# Tuning a nanobody against Wag31

The target was the cell wall synthesis protein Wag31 from Mycobacteriaceae, possibly just one domain of it: MTAEDVRSTEFSKPPLGKRGYDKKSVDDFLALVARRLDGRGHLGPDDVRTIVFPKPPMFQRGYDEDEVDRLLDAVVATLER

The starting binder was a 125-residue nanobody: QVQLQESGGGLVQAGGSLRLSCAASGRTSLILVMGWYRQAPGKEREFVATINSGGSTYYADSVKGRFTISRDNAKNTVYLQMNSLKPEDTAVYYCAAAAYVFRPTSVNEELYTYWGQGTQVTVSS

This is the structural model for those sequences.
């Protein structure tokens, strides 16, 4: 998984009845992930494993949780190589 | 988005106390973790203390037992009570915040997205 893979990823809206993860919170963290995949910073696999995102504001739907979680699992696998 | 403003810094004699404040404004509902870092002249910025929205705290060993981090959710403000101050506590103190939760023991400053401008604390001998 490369920084370009992370930057180009688009997430679906969550299923009806679910609010998902807050988009800004996910975007902020993925910027940090992309920086690390470019060989900068000190983000480790344990940081990625333990991150928890808030729900979006009441009037907004966020990113689909499963899609975000799968991307982060791939990031962990990459960082552990 | 989120702005952080520190206050309460100043000059104090060794053994004295100061209380720093960090007021958050903007989309404060995004703030789940807040912390304090400090940077002395010629040194790298170092972790001081962190507190999450649930009230869990973690301290650097060098300040444990002397400093207390706390928060007032109604005011969107975090405090650092600094007691038994030493000359080696002299630094610029920065407030930092993140819009996600991570382990309290993580001292990686990169996890913090939002930063204040800093407040000077000078402890004279």
């Amino acid at each position: 998984m490369t920084a370009e893979d992370v930057r180009s990823t688009e997430f679906s809206k969550p299923p009806l009845g679910k609010r998902g993860y807050d988009k800004k919170s996910v975007d902020d963290f993925l910027a940090l992930v992309a920086r690390r995949l470019d060989g900068r910073g000190h983000l480790g696999p344990d940081d990625v494993r333990t991150i928890v995102f808030p729900k979006p504001p009441m009037f907004q739907r966020g990113y689909d949780e499963d899609e975000v979680d799968r991307l982060l699992d791939a990031v962990v696998a990459t960082l552990e190589r | 988005q989120v702005q952080l403003q520190e206050s309460g810094g100043g000059l104090v004699q060794a053994g004295g106390s100061l209380r720093l404040s960090c007021a958050a404004s903007g989309r404060t509902s995004l703030i789940l973790v807040m912390g304090w870092y400090r940077q002395a002249p010629g040194k790298e910025r170092e972790f001081v203390a962190t507190i999450n929205s649930g009230g869990s705290t973690y301290y650097a060993d060098s300040v444990k037992g002397r400093f207390t981090i706390s928060r007032d959710n109604a005011k969107n403000t975090v405090y650092l009570q600094m007691n038994s101050l030493k000359p080696e506590d002299t630094a610029v103190y920065y407030c930092a915040a993140a819009a996600y939760v991570f382990r309290p023991t993580s001292v990686n400053e990169e996890l913090y997205t939002y930063w204040g401008q800093g407040t000077q604390v000078t402890v004279s001998s």

The site combined helical target residues, including S25, D28, F29 and D47, with loop residues, including H42 and the hydrophobic run I51, V52, F53 and P54. The nanobody met it mainly through CDR3, with help from CDR1. Numbering is sequential along each chain and follows no antibody scheme.

All structures and outcomes here came from comparing computed models, with nothing measured. Each candidate made one or more swaps in the current lead, the best binder up to that point.

## 1. V101Q/L111H

In CDR3, V101 shared a backbone hydrogen bond with target V52, and L111 rested against target D47. Under V101Q/L111H, predicted binding was worse. The binder could not be placed reliably. Making two hydrophobic side chains polar may have cost packing, but their effects could not be separated.

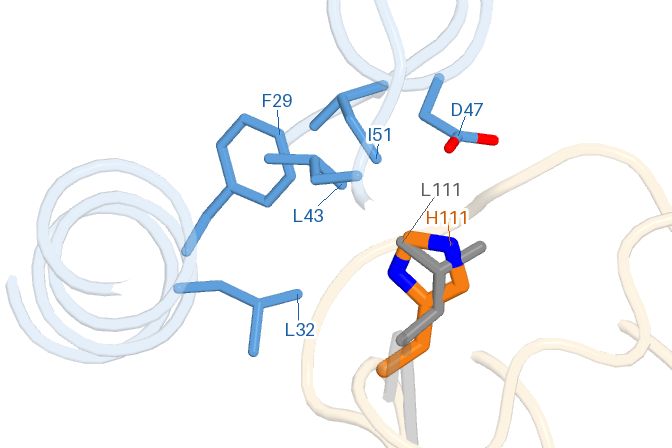
L111H near target L43, D47 and I51, with the old side chain gray, the new one orange and target residues blue. Here and below, any dashes link polar atoms that lie close in one sampled model; the discussion ignores those that don't recur across predictions.

## 2. Y100D/T113S

The binder's Y100 lay against target F29, I51 and F53, while T113 touched target D28. With Y100D/T113S installed, the model gave an inferior binder. No dependable pose emerged. A carboxylate would probably be costly in that hydrophobic patch, though T113S may have contributed.

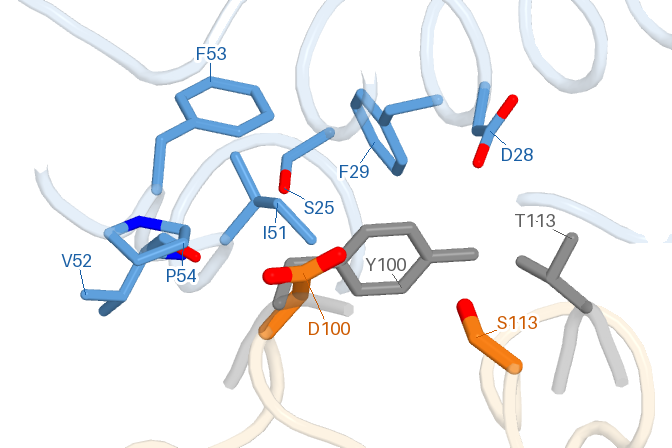
Y100D/T113S with target D28, F29, I51 and F53.

## 3. Y100V

This swap changed only the tyrosine facing target F29, I51 and F53. With Y100V in place, predicted binding fell. The complex became uncertain. Valine is hydrophobic but short, so the patch likely needed the ring's reach and broad face.

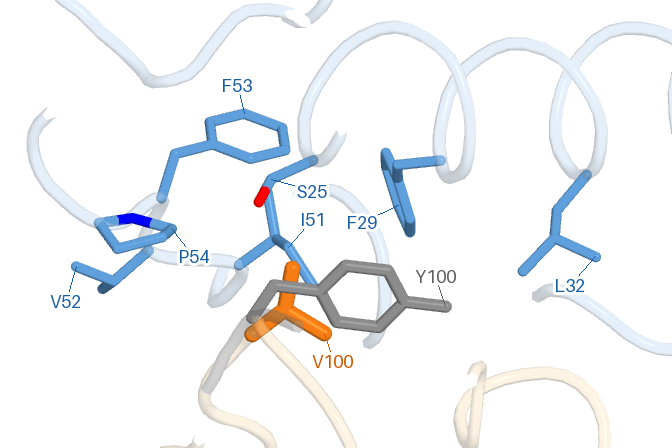
Y100V beside target F29, I51 and F53.

## 4. Y100N/E110L

Y100 was swapped again, along with E110, which formed a salt bridge with target R35, touched G41 and hydrogen-bonded to the H42 backbone. In the Y100N/E110L variant, modelled recognition was poorer. There was no trustworthy pose to inspect, but losing either the aromatic packing or the polar contacts could explain it.

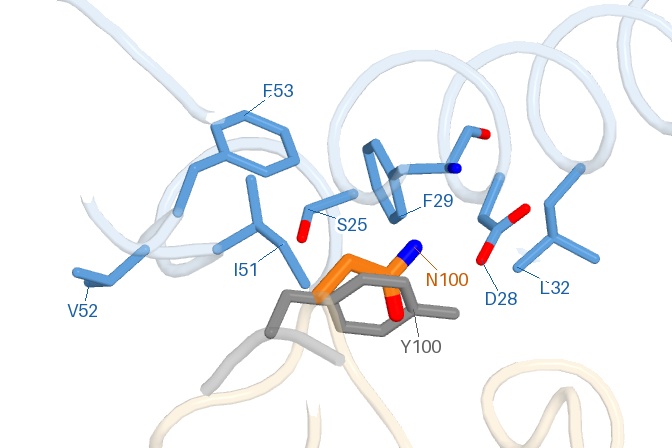
Y100N, laid onto the earlier design's pose, near target F29, I51 and F53.

## 5. V101Y/E110T

These swaps replaced the valine paired with target V52 and the glutamate reaching target R35 and H42. Under V101Y/E110T, computed binding was worse. The binder's position was unresolved. Threonine lacks glutamate's charge and length, a plausible cost, although tyrosine's bulk could also have mattered.

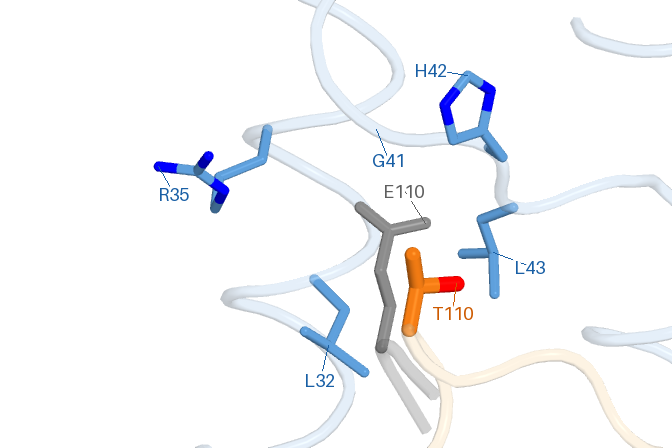
E110T with target R35, G41 and H42.

## 6. Y100V/V101W

This pair removed the ring facing target F29, I51 and F53 and put one next door, opposite target V52. With both installed, the binder was predicted to be inferior. It found no convincing placement. Tryptophan at 101 apparently could not make up for Y100V, already unfavorable alone.

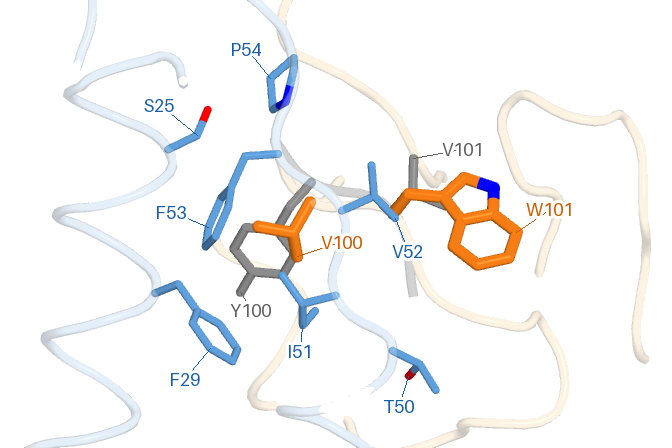
Y100V/V101W near target F29, I51, V52 and F53.

## 7. S106R

S106 in CDR3 only grazed target D47. With S106R in place, expected binding fell. Arginine might seem a natural partner for aspartate, but no reliable complex formed in the model, and the old contact did not explain the loss.

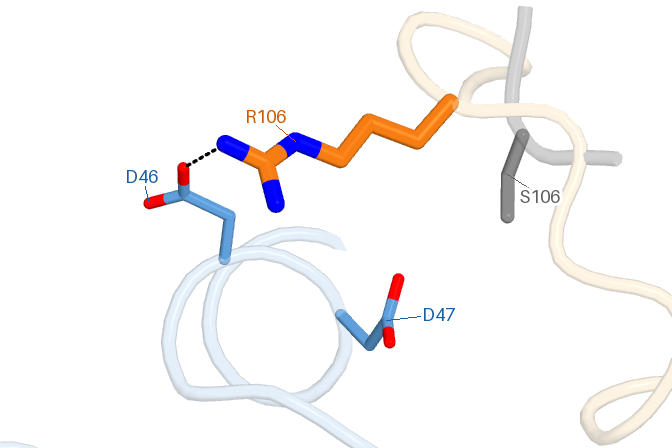
S106R beside target D46 and D47.

## 8. L30R/F102I

L30 in CDR1 leaned on target D22, and F102 in CDR3 on target I51. In the L30R/F102I variant, predicted recognition was poorer. The pose was too uncertain to read. Branched isoleucine may have fitted I51 less well than a flat ring, but this candidate isolated neither swap.

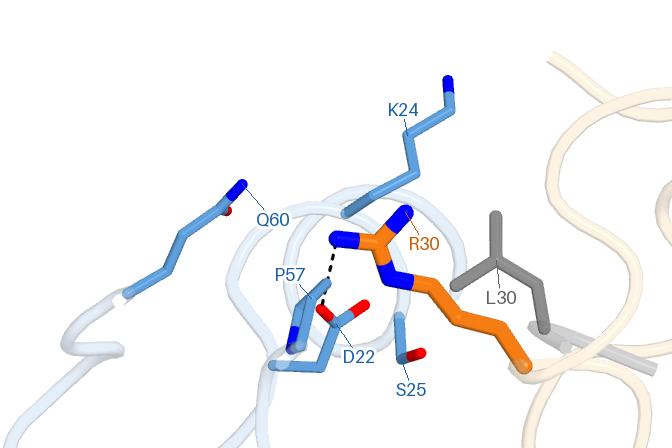
L30R near target D22, K24 and P57.

## 9. Y100I/F102L

Both aromatic residues touching target I51 became aliphatic. Under Y100I/F102L, modelled binding was worse. No clear binding geometry remained. As with Y100V, hydrophobicity alone seemed insufficient, pointing to a need for size or ring shape.

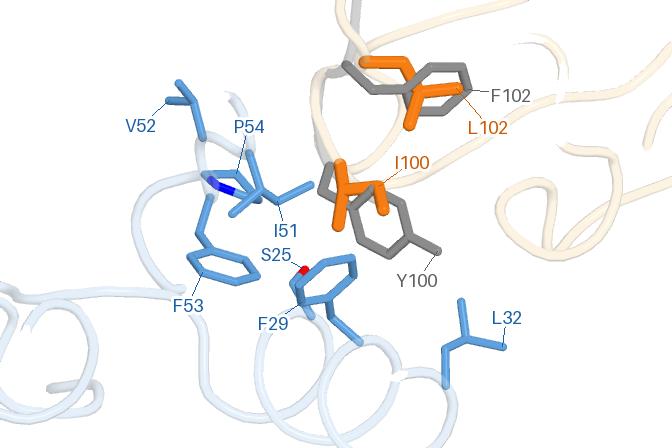
Y100I/F102L with target F29, I51 and F53.

## 10. R27Y

R27 in CDR1 made only glancing contact with target D22 and P57. With R27Y installed, the model gave a superior binder. Y27 settled against P57, probably because aromatic faces stack well on proline rings. Elsewhere, binder N108 gained a hydrogen bond to target H42, and E110 packed against that histidine too. This candidate became the current lead.

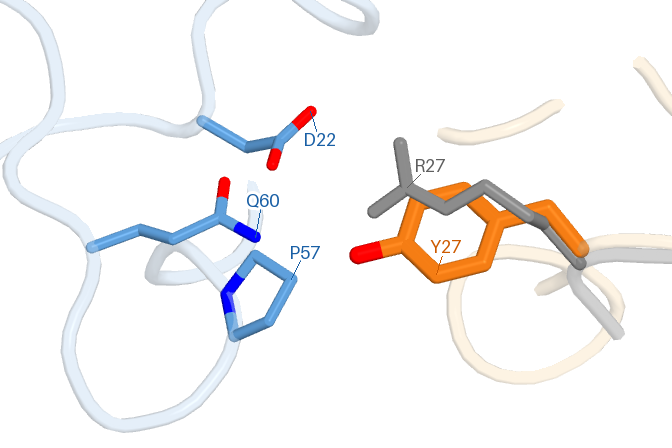
R27Y beside target D22, P57 and Q60.

## 11. V101L/T105G

V101 held the backbone hydrogen bond to target V52, while T105 had no lasting target contact. With V101L/T105G in place, predicted binding rose sharply.

L101 kept the bond and also packed against V52. Binder Y100 added contact with target D28, while N108 lost its bond to target H42. Leucine's extra reach may have helped, or glycine may have let CDR3 relax. Both swaps were carried forward.

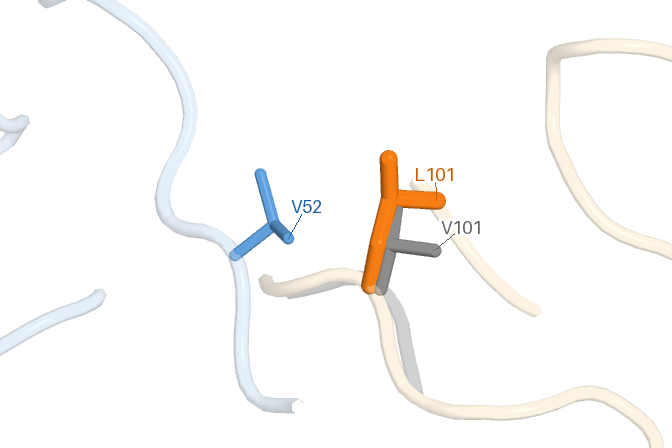
V101L opposite target V52.

## 12. A99L/N108H

In the current lead, A99 touched target S25 and made a backbone hydrogen bond to it, while N108 now hydrogen-bonded to target D47. In the A99L/N108H variant, computed recognition was far better.

L99 retained both S25 contacts and reached target K24, whose long hydrocarbon stem can suit leucine. H108 lay against target H42 in place of the D47 bond. Added packing at either spot could account for the gain, and both swaps joined the lead.

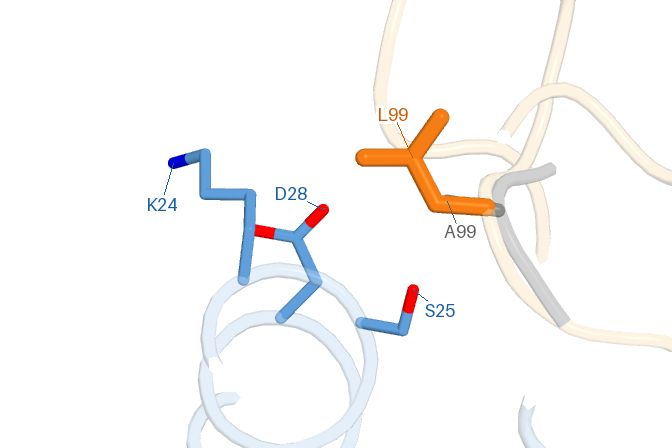
A99L with target K24, S25 and D28.

## 13. R103P/G105T

R103 rested on target T50, and G105, which had no stable partner, reverted to threonine. Under R103P/G105T, predicted binding was essentially unaffected. P103 still touched T50, and binder F102 regained contact with target I51. Neither the charge at 103 nor glycine at 105 appeared essential, unless the swaps offset each other. The lead was kept.

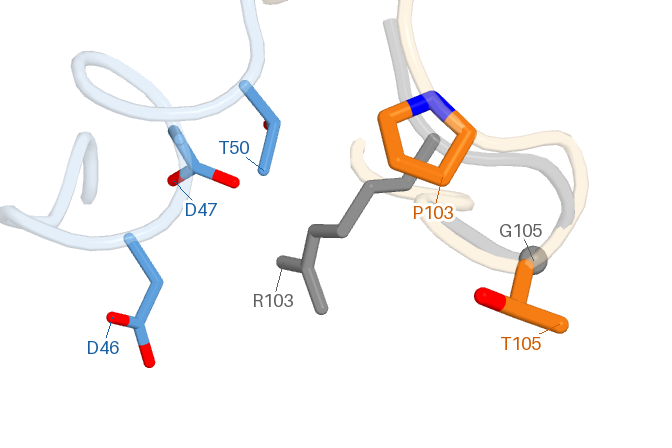
R103P/G105T near target D46, D47 and T50.

## 14. L99H

L99 packed against target K24 and S25, with a backbone hydrogen bond to S25. With L99H installed, the binder was predicted to be far inferior.

H99 kept those contacts and added packing and a hydrogen bond to target D28. However, binder Y100, T113 and Y114 all lost their own contacts with D28. Histidine likely competed for the aspartate, gaining a bond at the expense of an established network.

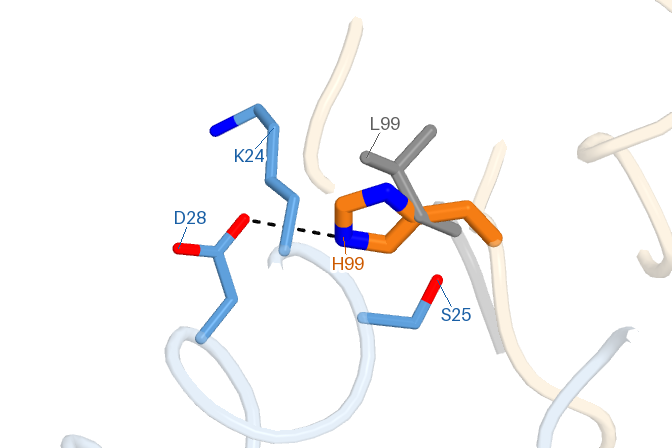
L99H beside target K24, S25 and D28.

## 15. L99K/Y100A

L99 sat against target K24 and S25, and Y100 against target D28, F29, I51 and F53. With L99K/Y100A in place, modelled binding fell steeply. No credible pose was found. Alanine probably left the hydrophobic patch uncovered, and lysine may also have been repelled by K24.

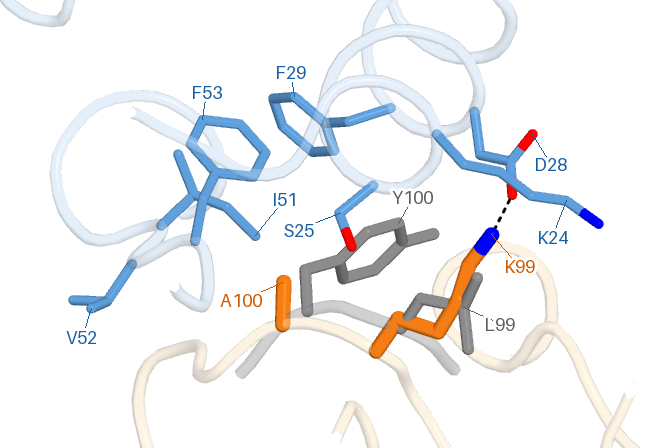
L99K/Y100A with target K24, D28, F29 and F53.

## 16. S29G/L101A

The binder's S29 had no persistent contact, while L101 met target V52 through both packing and backbone. In the S29G/L101A variant, predicted recognition was about the same.

A101 lost the packing but kept the backbone bond. In CDR1, G29 brushed target P57, Y27 gained a hydrogen bond to target D22, and L30 let go of target D22 and P54. The side chain at 101 may have mattered less than its backbone, or CDR1 may have compensated. Neither swap was adopted.

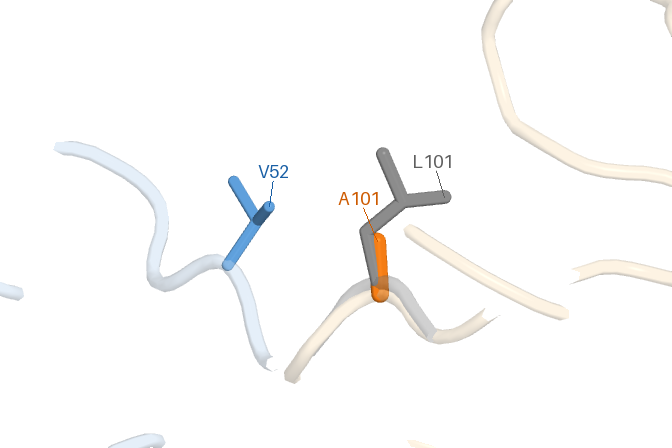
L101A opposite target V52.

## 17. L30R

In the current lead, L30 touched target D22, P54 and P57. Under L30R, computed binding was roughly unchanged, so leucine stayed.

R30 kept those contacts, packed against target K55 and hydrogen-bonded to the K55 and P56 backbones. It also approached the positive target R19, which perhaps cancelled the gain. This cast suspicion on F102I in candidate 8, although the lead had changed since then.

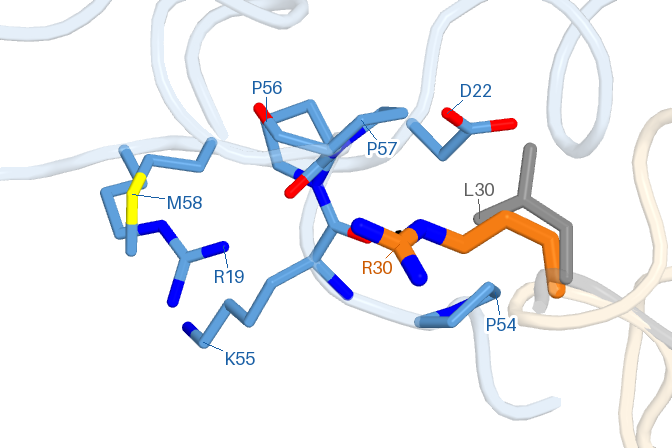
L30R among target R19, D22, P54, K55, P56 and P57.

## The resulting design and what Wag31 wants

The best design was candidate 12, carrying R27Y/A99L/V101L/T105G/N108H. Its interface was modelled with confidence, and its predicted binding was far better than the starting binder's.

Final sequence: QVQLQESGGGLVQAGGSLRLSCAASGYTSLILVMGWYRQAPGKEREFVATINSGGSTYYADSVKGRFTISRDNAKNTVYLQMNSLKPEDTAVYYCAAALYLFRPGSVHEELYTYWGQGTQVTVSS

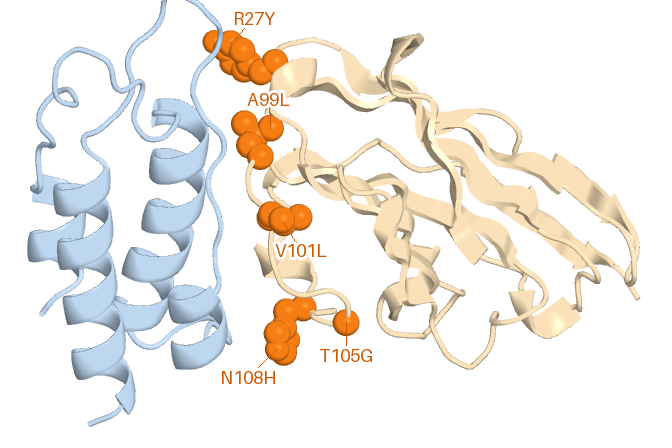
The final complex, with the target pale blue, the binder pale orange and side chains that differ from the start as orange spheres.

The predictions favor tyrosine at binder position 100, covering target F29, I51 and F53. Beside it, they favor leucine at 99 against target K24 and S25, and a backbone hydrogen bond from 101 to target V52, with an aliphatic side chain there. The preferred design also sets Y27 against target P57, H108 and E110 against target H42, and T113 and Y114 against target D28. Binder positions 29, 30, 103 and 105 looked more forgiving.

The predictions argue against shrinking Y100, putting arginine at 106, or placing a side chain at 99 that competes for target D28. Replacing E110, F102 or L111 also looked risky, though each was changed only alongside another swap.